Designing a minibinder against a Kordiimonas DUF3168 protein

How can a small helical protein grip a surface where greasy side chains lie among charges and exposed backbone? Covering the greasy parts releases water, but any polar group buried along the way needs a new partner. That is the problem posed by this site on a DUF3168 domain-containing protein from Kordiimonas. All structures here are computed, and calculation alone decides whether a change strengthens binding, weakens it or leaves it alone.

The target, possibly one domain of a longer protein: MTAFYCHRLQEVVFAQLMADEELSARLSGLYDEVPLGASMPYLAMGETNISPAGLKDRQGNVVTFALWVWSDGDGQLECKDLLAAVDRLLSRHKPTVPGCHAGEIILTGAAVTRQYAENGSRYRGRLAYKVQLYEEDAA

The starting binder, 74 residues long: SGEWVQFILDLLKKIKNPEIRKRVHKELKKVAYMEKAYKKMDEFAEKYKEELKNPENIDKIAEKLIKLFKELQQ

Computed backbone of the complex, before any changes:
Amino acid sequence: MTAFYCHRLQEVVFAQLMADEELSARLSGLYDEVPLGASMPYLAMGETNISPAGLKDRQGNVVTFALWVWSDGDGQLECKDLLAAVDRLLSRHKPTVPGCHAGEIILTGAAVTRQYAENGSRYRGRLAYKVQLYEEDAA
Amino acid sequence: SGEWVQFILDLLKKIKNPEIRKRVHKELKKVAYMEKAYKKMDEFAEKYKEELKNPENIDKIAEKLIKLFKELQQ
């Protein structure tokens, strides 16, 4: 069940981000699998990890996931602004995930790193989140 | 399976009219949490994926998507 709910969580997160007019207009793409030659800036799904929650009185998992913002702007400002926009939409939001009860999405880290490419610098922004998911009762 | 996610993102990027794009965003936000919507959106994406490649079809596809979203809300 956990892998199924992780898949639905990704859909919900991407839908929230796509539904925002300003963010979707600023992004050239929003990807699970980034196509070769994708135009920047874009957002991509990063790593996902699922851990048992350690809850004594409930069945649940902690899901951690990362979102990557790739930018080829002049310096880090574009990347940082996009990270802020994404976080404003996700932080402390309680997602509605089909088939489970969800807690709030919690920011656990943010970073920007520079990477060199043949045609200049690129910037990778990384947002890390966690959210607790609990199974719904079976019918 | 989430095929609709890539389809709708591609559609949103191809819409040139900001008012149509705004309407798609508005209705998407209302249905994004509905479990019944995901299957319908996957079916929509499969039906129109080839038509999405033709720029002349973009506004028509967007209007059909908006109608689907509104039907899901009823």

The binder's first two helices meet the target around M18, while its third reaches target R8 and P98. Each round alters the best design so far and is compared with it.

Round 1. What does L9E do in the binder's first helix? Prediction: binding is weaker. The leucine lies against target M18, G29 and L30, whereas the glutamate variant cannot be placed reliably. Burying a charge among these uncharged residues is probably costly.

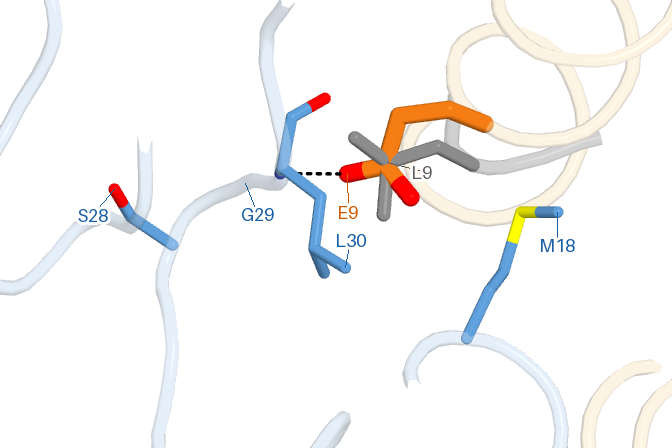
L9E near target M18, G29 and L30, with the old side chain gray, the new one orange and target residues blue. The close-ups each come from a single predicted structure, whose polar contacts are dashed; the discussion ignores those that don't recur across predictions.

Round 2. What about Q6E, in the same helix? Prediction: affinity is lower. The glutamine only grazes target L30 and Y31, yet with glutamate the pose becomes uncertain. Repulsion from nearby target D32 is a possible cause.

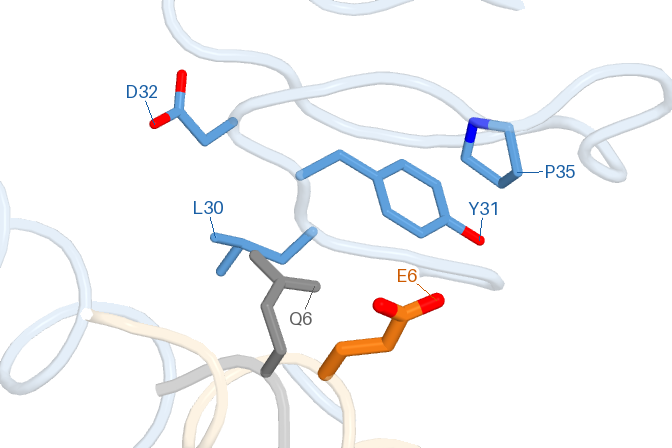
Q6E beside target L30, Y31 and D32.

Round 3. How do W4F, L9D and K29N fare together? Prediction: the design is far less likely to bind, by the model. Binder W4 hydrogen-bonds to target E11, L9 covers target M18 and K29 rests on target A19; the variant has no dependable pose. Phenylalanine cannot donate that bond, and aspartate recalls round 1, but the blame cannot be divided.

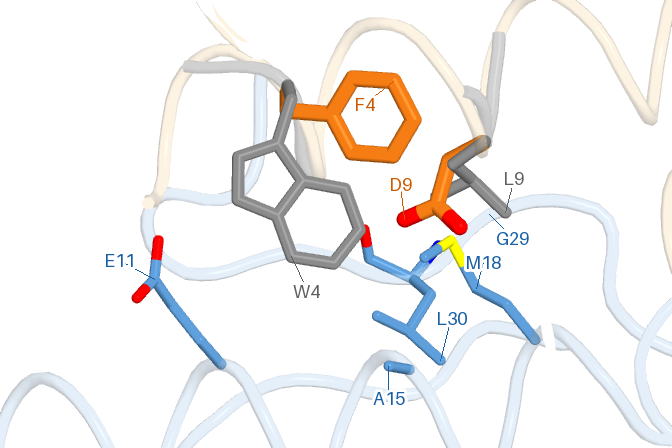
L9D and W4F, overlaid on the earlier pose, with target E11, M18 and L30.

Round 4. What happens with L28K, in the second helix? Prediction: binding is much weaker. The leucine covers target M18 and A19, and with lysine no clear binding mode emerges. This nonpolar patch presumably offers nothing to repay stripping water from a charge.

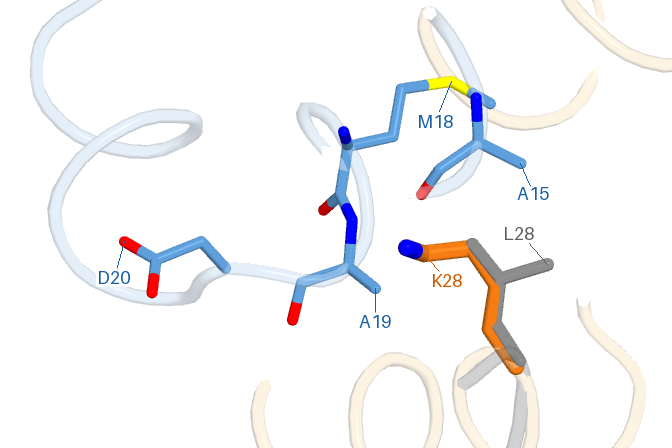
L28K, overlaid on the earlier pose, with target M18 and A19.

Round 5. Does Y38F matter in the third helix? Prediction: the change is neutral. The ring keeps target P98 and trades target R8 for V12, which binder Y33 lets go. The hydroxyl seems dispensable, but the change is not kept.

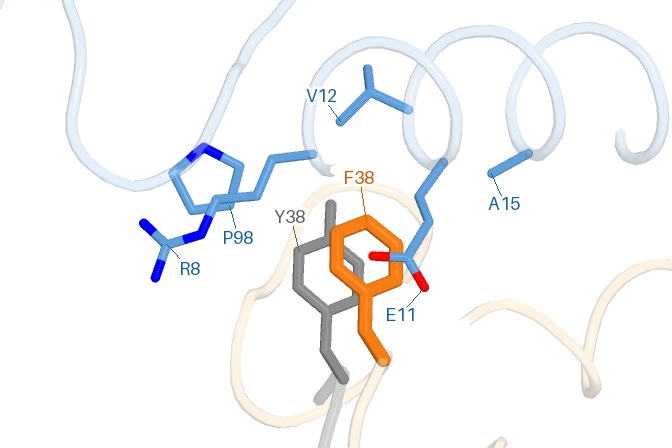
Y38F among target R8, V12 and P98.

Round 6. What follows from Y33H, in the loop before that helix? Prediction: affinity is about the same. Tyrosine touches target V12 and T96 and hydrogen-bonds to target Q16; histidine merely brushes T96, and binder Y38 leaves target R8. These contacts apparently contribute little, and the starting design stays.

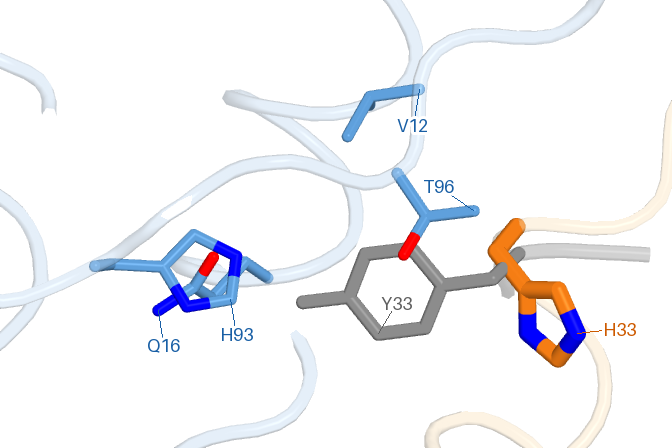
Y33H with target V12, Q16 and T96.

Round 7. What is the joint effect of G2D, L12V and L28N? Prediction: the set is strongly deleterious. Originally, binder G2 makes a backbone hydrogen bond to target E11, L12 skims target M18 and L28 covers it; the variant's placement is unresolved. An acid beside E11 and a polar group over M18 are both plausible causes.

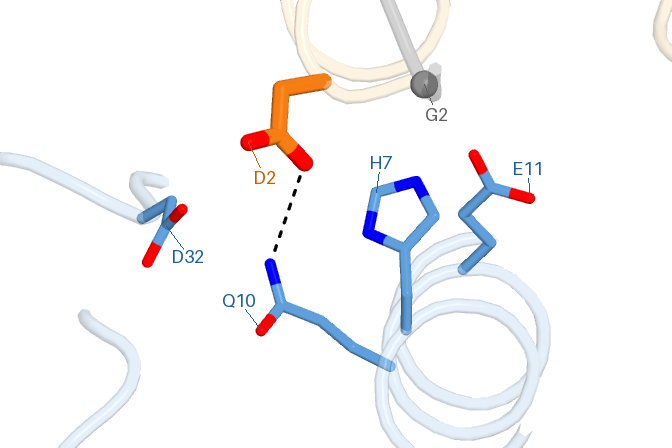
G2D near target Q10, E11 and D32.

Round 8. How does the site respond to L9F? Prediction: binding is stronger. Phenylalanine keeps leucine's contacts with target M18, G29 and L30 and adds L27 and S28. Binder L12 also settles onto target M18, though binder Y33 leaves target V12. The ring seems to fill the space more fully, and this becomes the best design so far.

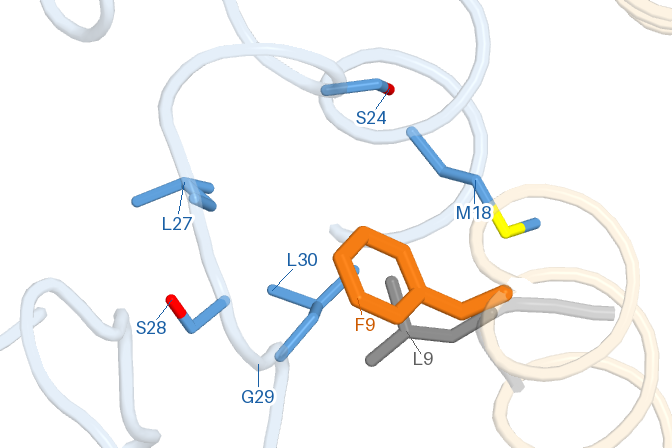
L9F with target M18, L27, S28, G29 and L30.

Round 9. What does F9M do at that position? Prediction: affinity is lower. Methionine holds target M18, G29 and L30 but gives up L27 and S28. In this design, new contacts from binder W4 to target M18 and binder K13 to target S28 apparently do not compensate. F9 stays.

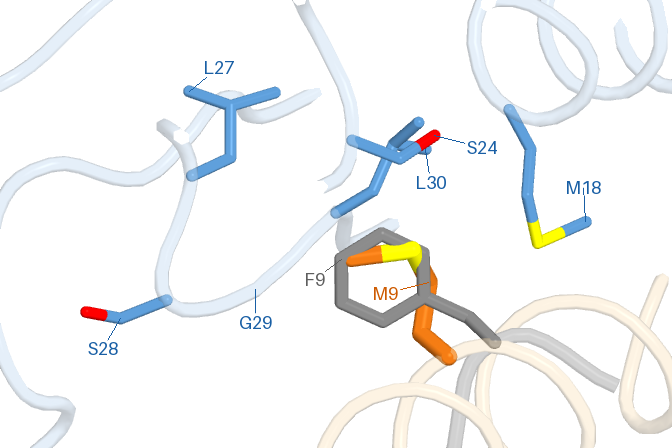
F9M with target M18, L27, S28 and L30.

Round 10. Does E3A, near the binder's N-terminus, make a difference? Prediction: binding is essentially unchanged. Neither side chain has a lasting contact with the target, so there is probably little to gain or lose. E3 remains.

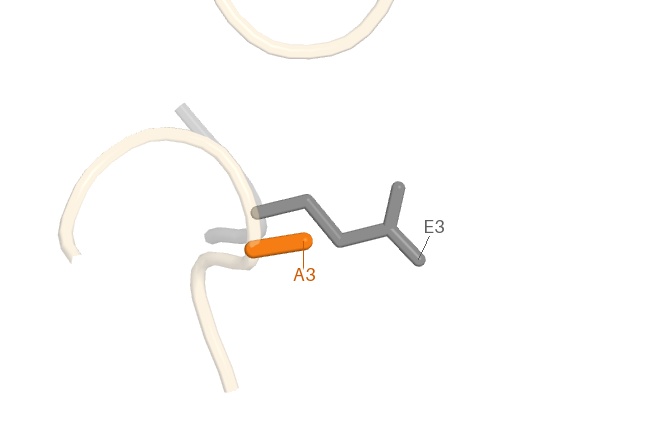
E3A, with no target residue close enough to draw.

Round 11. What comes of combining I8M, L28K and E35K? Prediction: affinity is far lower. Binder I8 and L28 both cover target M18, and binder E35 forms a salt bridge with target R8; the variant finds no trustworthy pose. Lysine at 35 could repel R8, but round 4 suggests L28K alone would suffice.

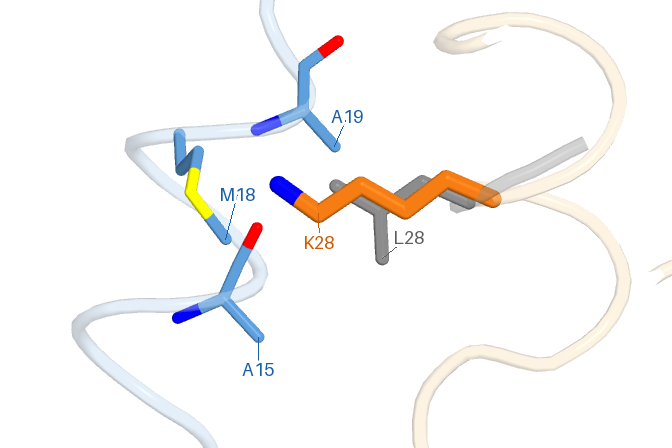
L28K, overlaid on the earlier pose, with target A15, M18 and A19.

Round 12. How do G2F, K13V and Y38F act as a group? Prediction: the combination is beneficial. Where glycine offered a backbone hydrogen bond to target E11, binder F2 spreads over target F14, L30, Y31, D32 and M45, and binder S1 takes over the bond. Binder V13 gives up lysine's hydrogen bonds to the backbone of target S24 and L27, while binder F38 retains target R8 and P98 but loses E11. The surface buried by F2 is an appealing explanation, though untested alone. All three changes carry forward.

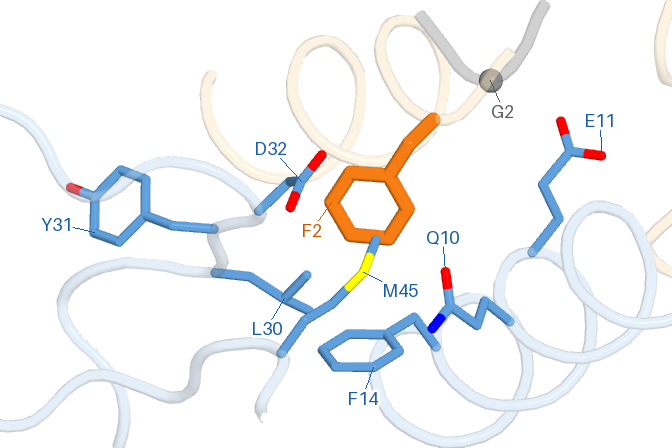
G2F with target F14, L30, Y31, D32 and M45.

Round 13. What about F9H? Prediction: the design is less likely to bind, by the model. Histidine keeps the phenylalanine's contacts with target M18, S24, L27, G29 and L30, and adds hydrogen bonds to the backbone of S24 and L27. Those bonds may not repay the cost of burying a polar ring, so F9 is retained.

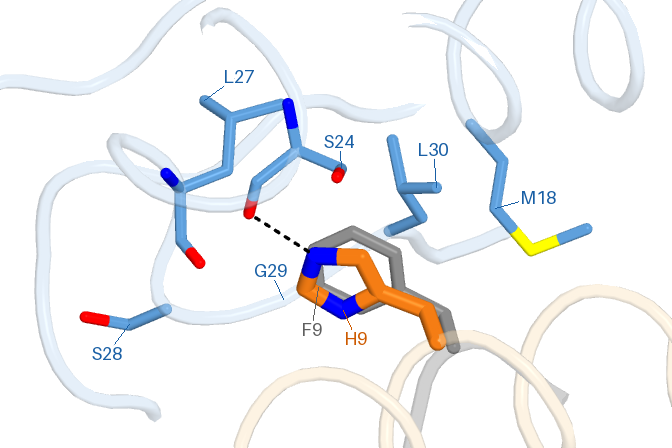
F9H with target M18, S24, L27 and L30.

Round 14. Where do Q6M, I8N and F38W lead? Prediction: binding is far weaker. Binder M6 still touches target Y31 but lacks glutamine's hydrogen bond to the backbone of target D32. Binder N8 puts an amide against target M18, and binder W38 trades target P98 for E11 and V12. Despite some gains elsewhere, binder V5, L12 and L28 lose target F14, M18 and A19, respectively. The hydrophobic center seems to loosen, though no one change can be singled out.

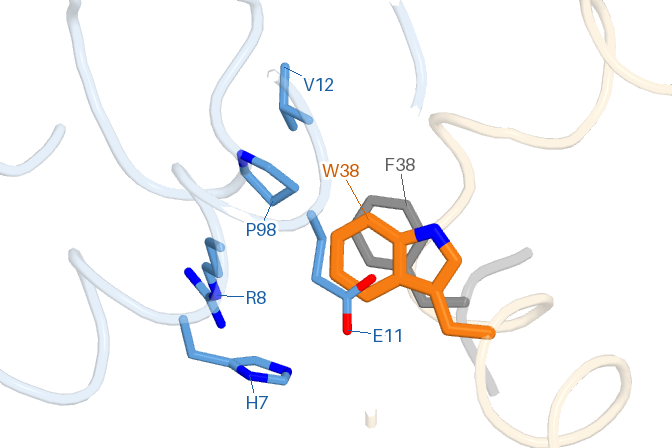
F38W with target R8, E11, V12 and P98.

Round 15. What is the effect of V5Q, in the first helix? Prediction: it is highly deleterious. Valine nestles against target F14 and M18, while the glutamine variant has no convincing placement. A longer, polar side chain probably suits neither the space nor its chemistry.

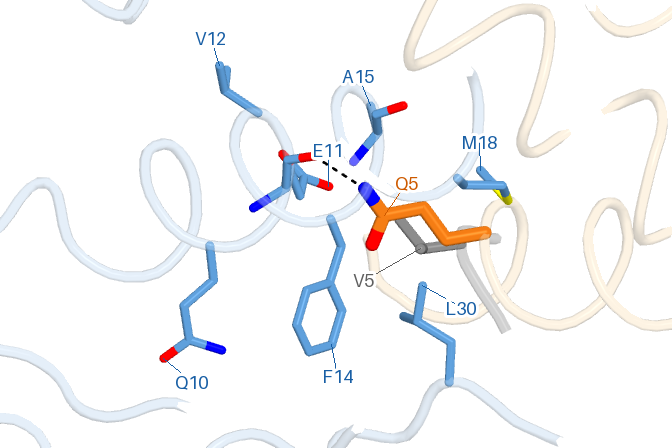
V5Q near target F14 and M18.

Round 16. What does F9M do in the present design? Prediction: affinity is higher. Methionine now matches phenylalanine's reach across target M18, S24, L27, G29 and L30. Binder V13 also gains target S28, and binder H25 hydrogen-bonds to target S24. The changes from round 12 may let the helix sit differently, which would account for the reversal from round 9. M9 is kept.

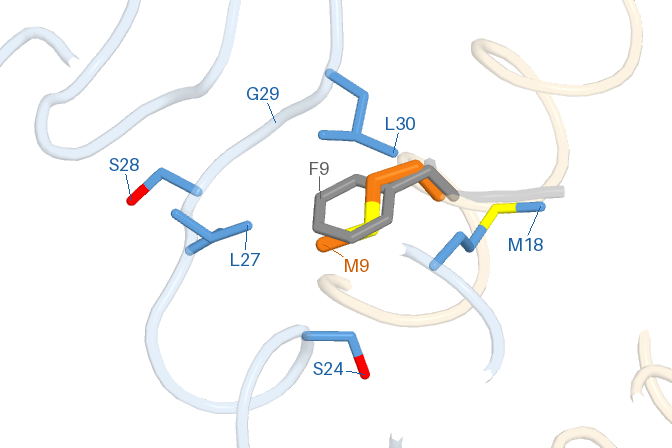
F9M with target M18, S24, L27, G29 and L30.

Round 17. How does M34D, in the binder loop before the third helix, play out? Prediction: binding is stronger. Methionine makes no persistent contact, and aspartate only skirts target P98. Binder F2 gains target E11, while binder S1 loses its bond to E11 and binder E35 leaves P98. These contacts do not explain the gain, but D34 joins the best design so far.

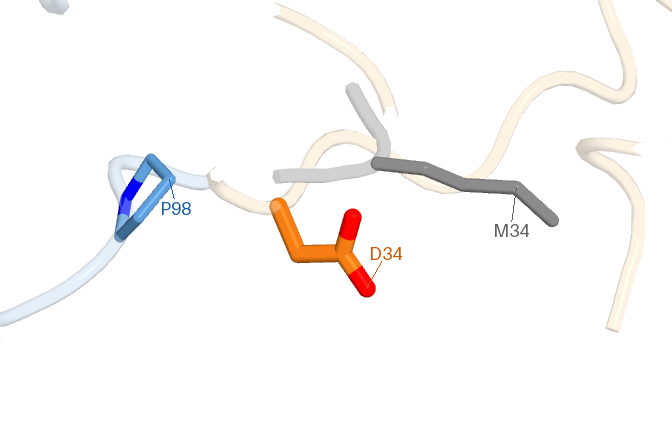
M34D near target P98.

Round 18. What happens next door with E35Y? Prediction: affinity is much lower. Tyrosine lies against target R8 and P98 but cannot replace glutamate's salt bridge with R8. Binder H25 also loses its hydrogen bond to the backbone of target M18, and binder D42 comes close to the like-charged target E11. Losing the charge pair may unsettle the wider interface, and E35 stays.

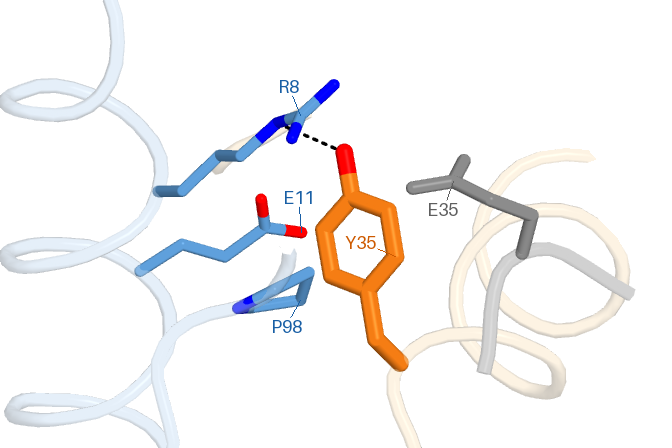
E35Y with target R8, E11 and P98, the old binder overlaid on the new pose.

The best design overall comes from round 17 and carries G2F, L9M, K13V, M34D and Y38F. Its predicted binding is far stronger than the starting design's, and its interface is modelled with confidence.

Its sequence: SFEWVQFIMDLLVKIKNPEIRKRVHKELKKVAYDEKAFKKMDEFAEKYKEELKNPENIDKIAEKLIKLFKELQQ

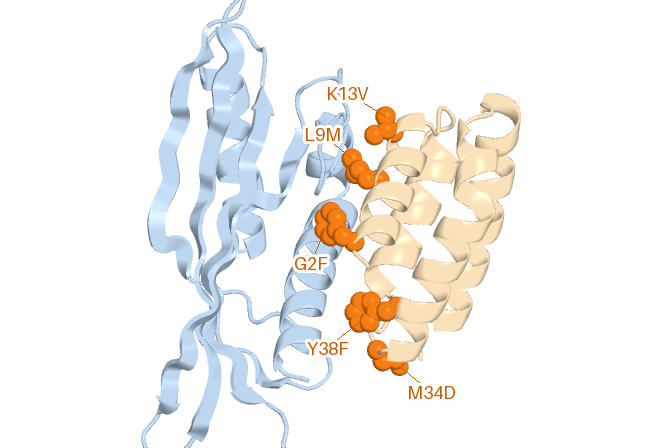
The final complex, with the target pale blue, the binder pale orange and side chains that differ from the start as orange spheres.

What, then, does this target want? The predictions favor a hydrophobic cover over target M18 and its neighbors F14, A19 and L30, supplied by binder V5, I8, M9, L12 and L28. Position 9 suits methionine or phenylalanine, depending on its surroundings. A ring at binder position 2 extends the cover toward target Y31 and M45, although its predicted benefit comes only as part of a group.

Around the rim, the predictions favor binder E35 paired with target R8, a neutral glutamine at 6 beside target D32 and, for unclear reasons, aspartate at 34. Binder W4 and H25 hydrogen-bond to target E11 and the M18 backbone, but neither is tested alone. Positions 3, 33 and 38 tolerate the single changes tried. Above all, the predictions argue against charged or polar side chains at binder positions 5, 9 and 28, even when they bring extra hydrogen bonds.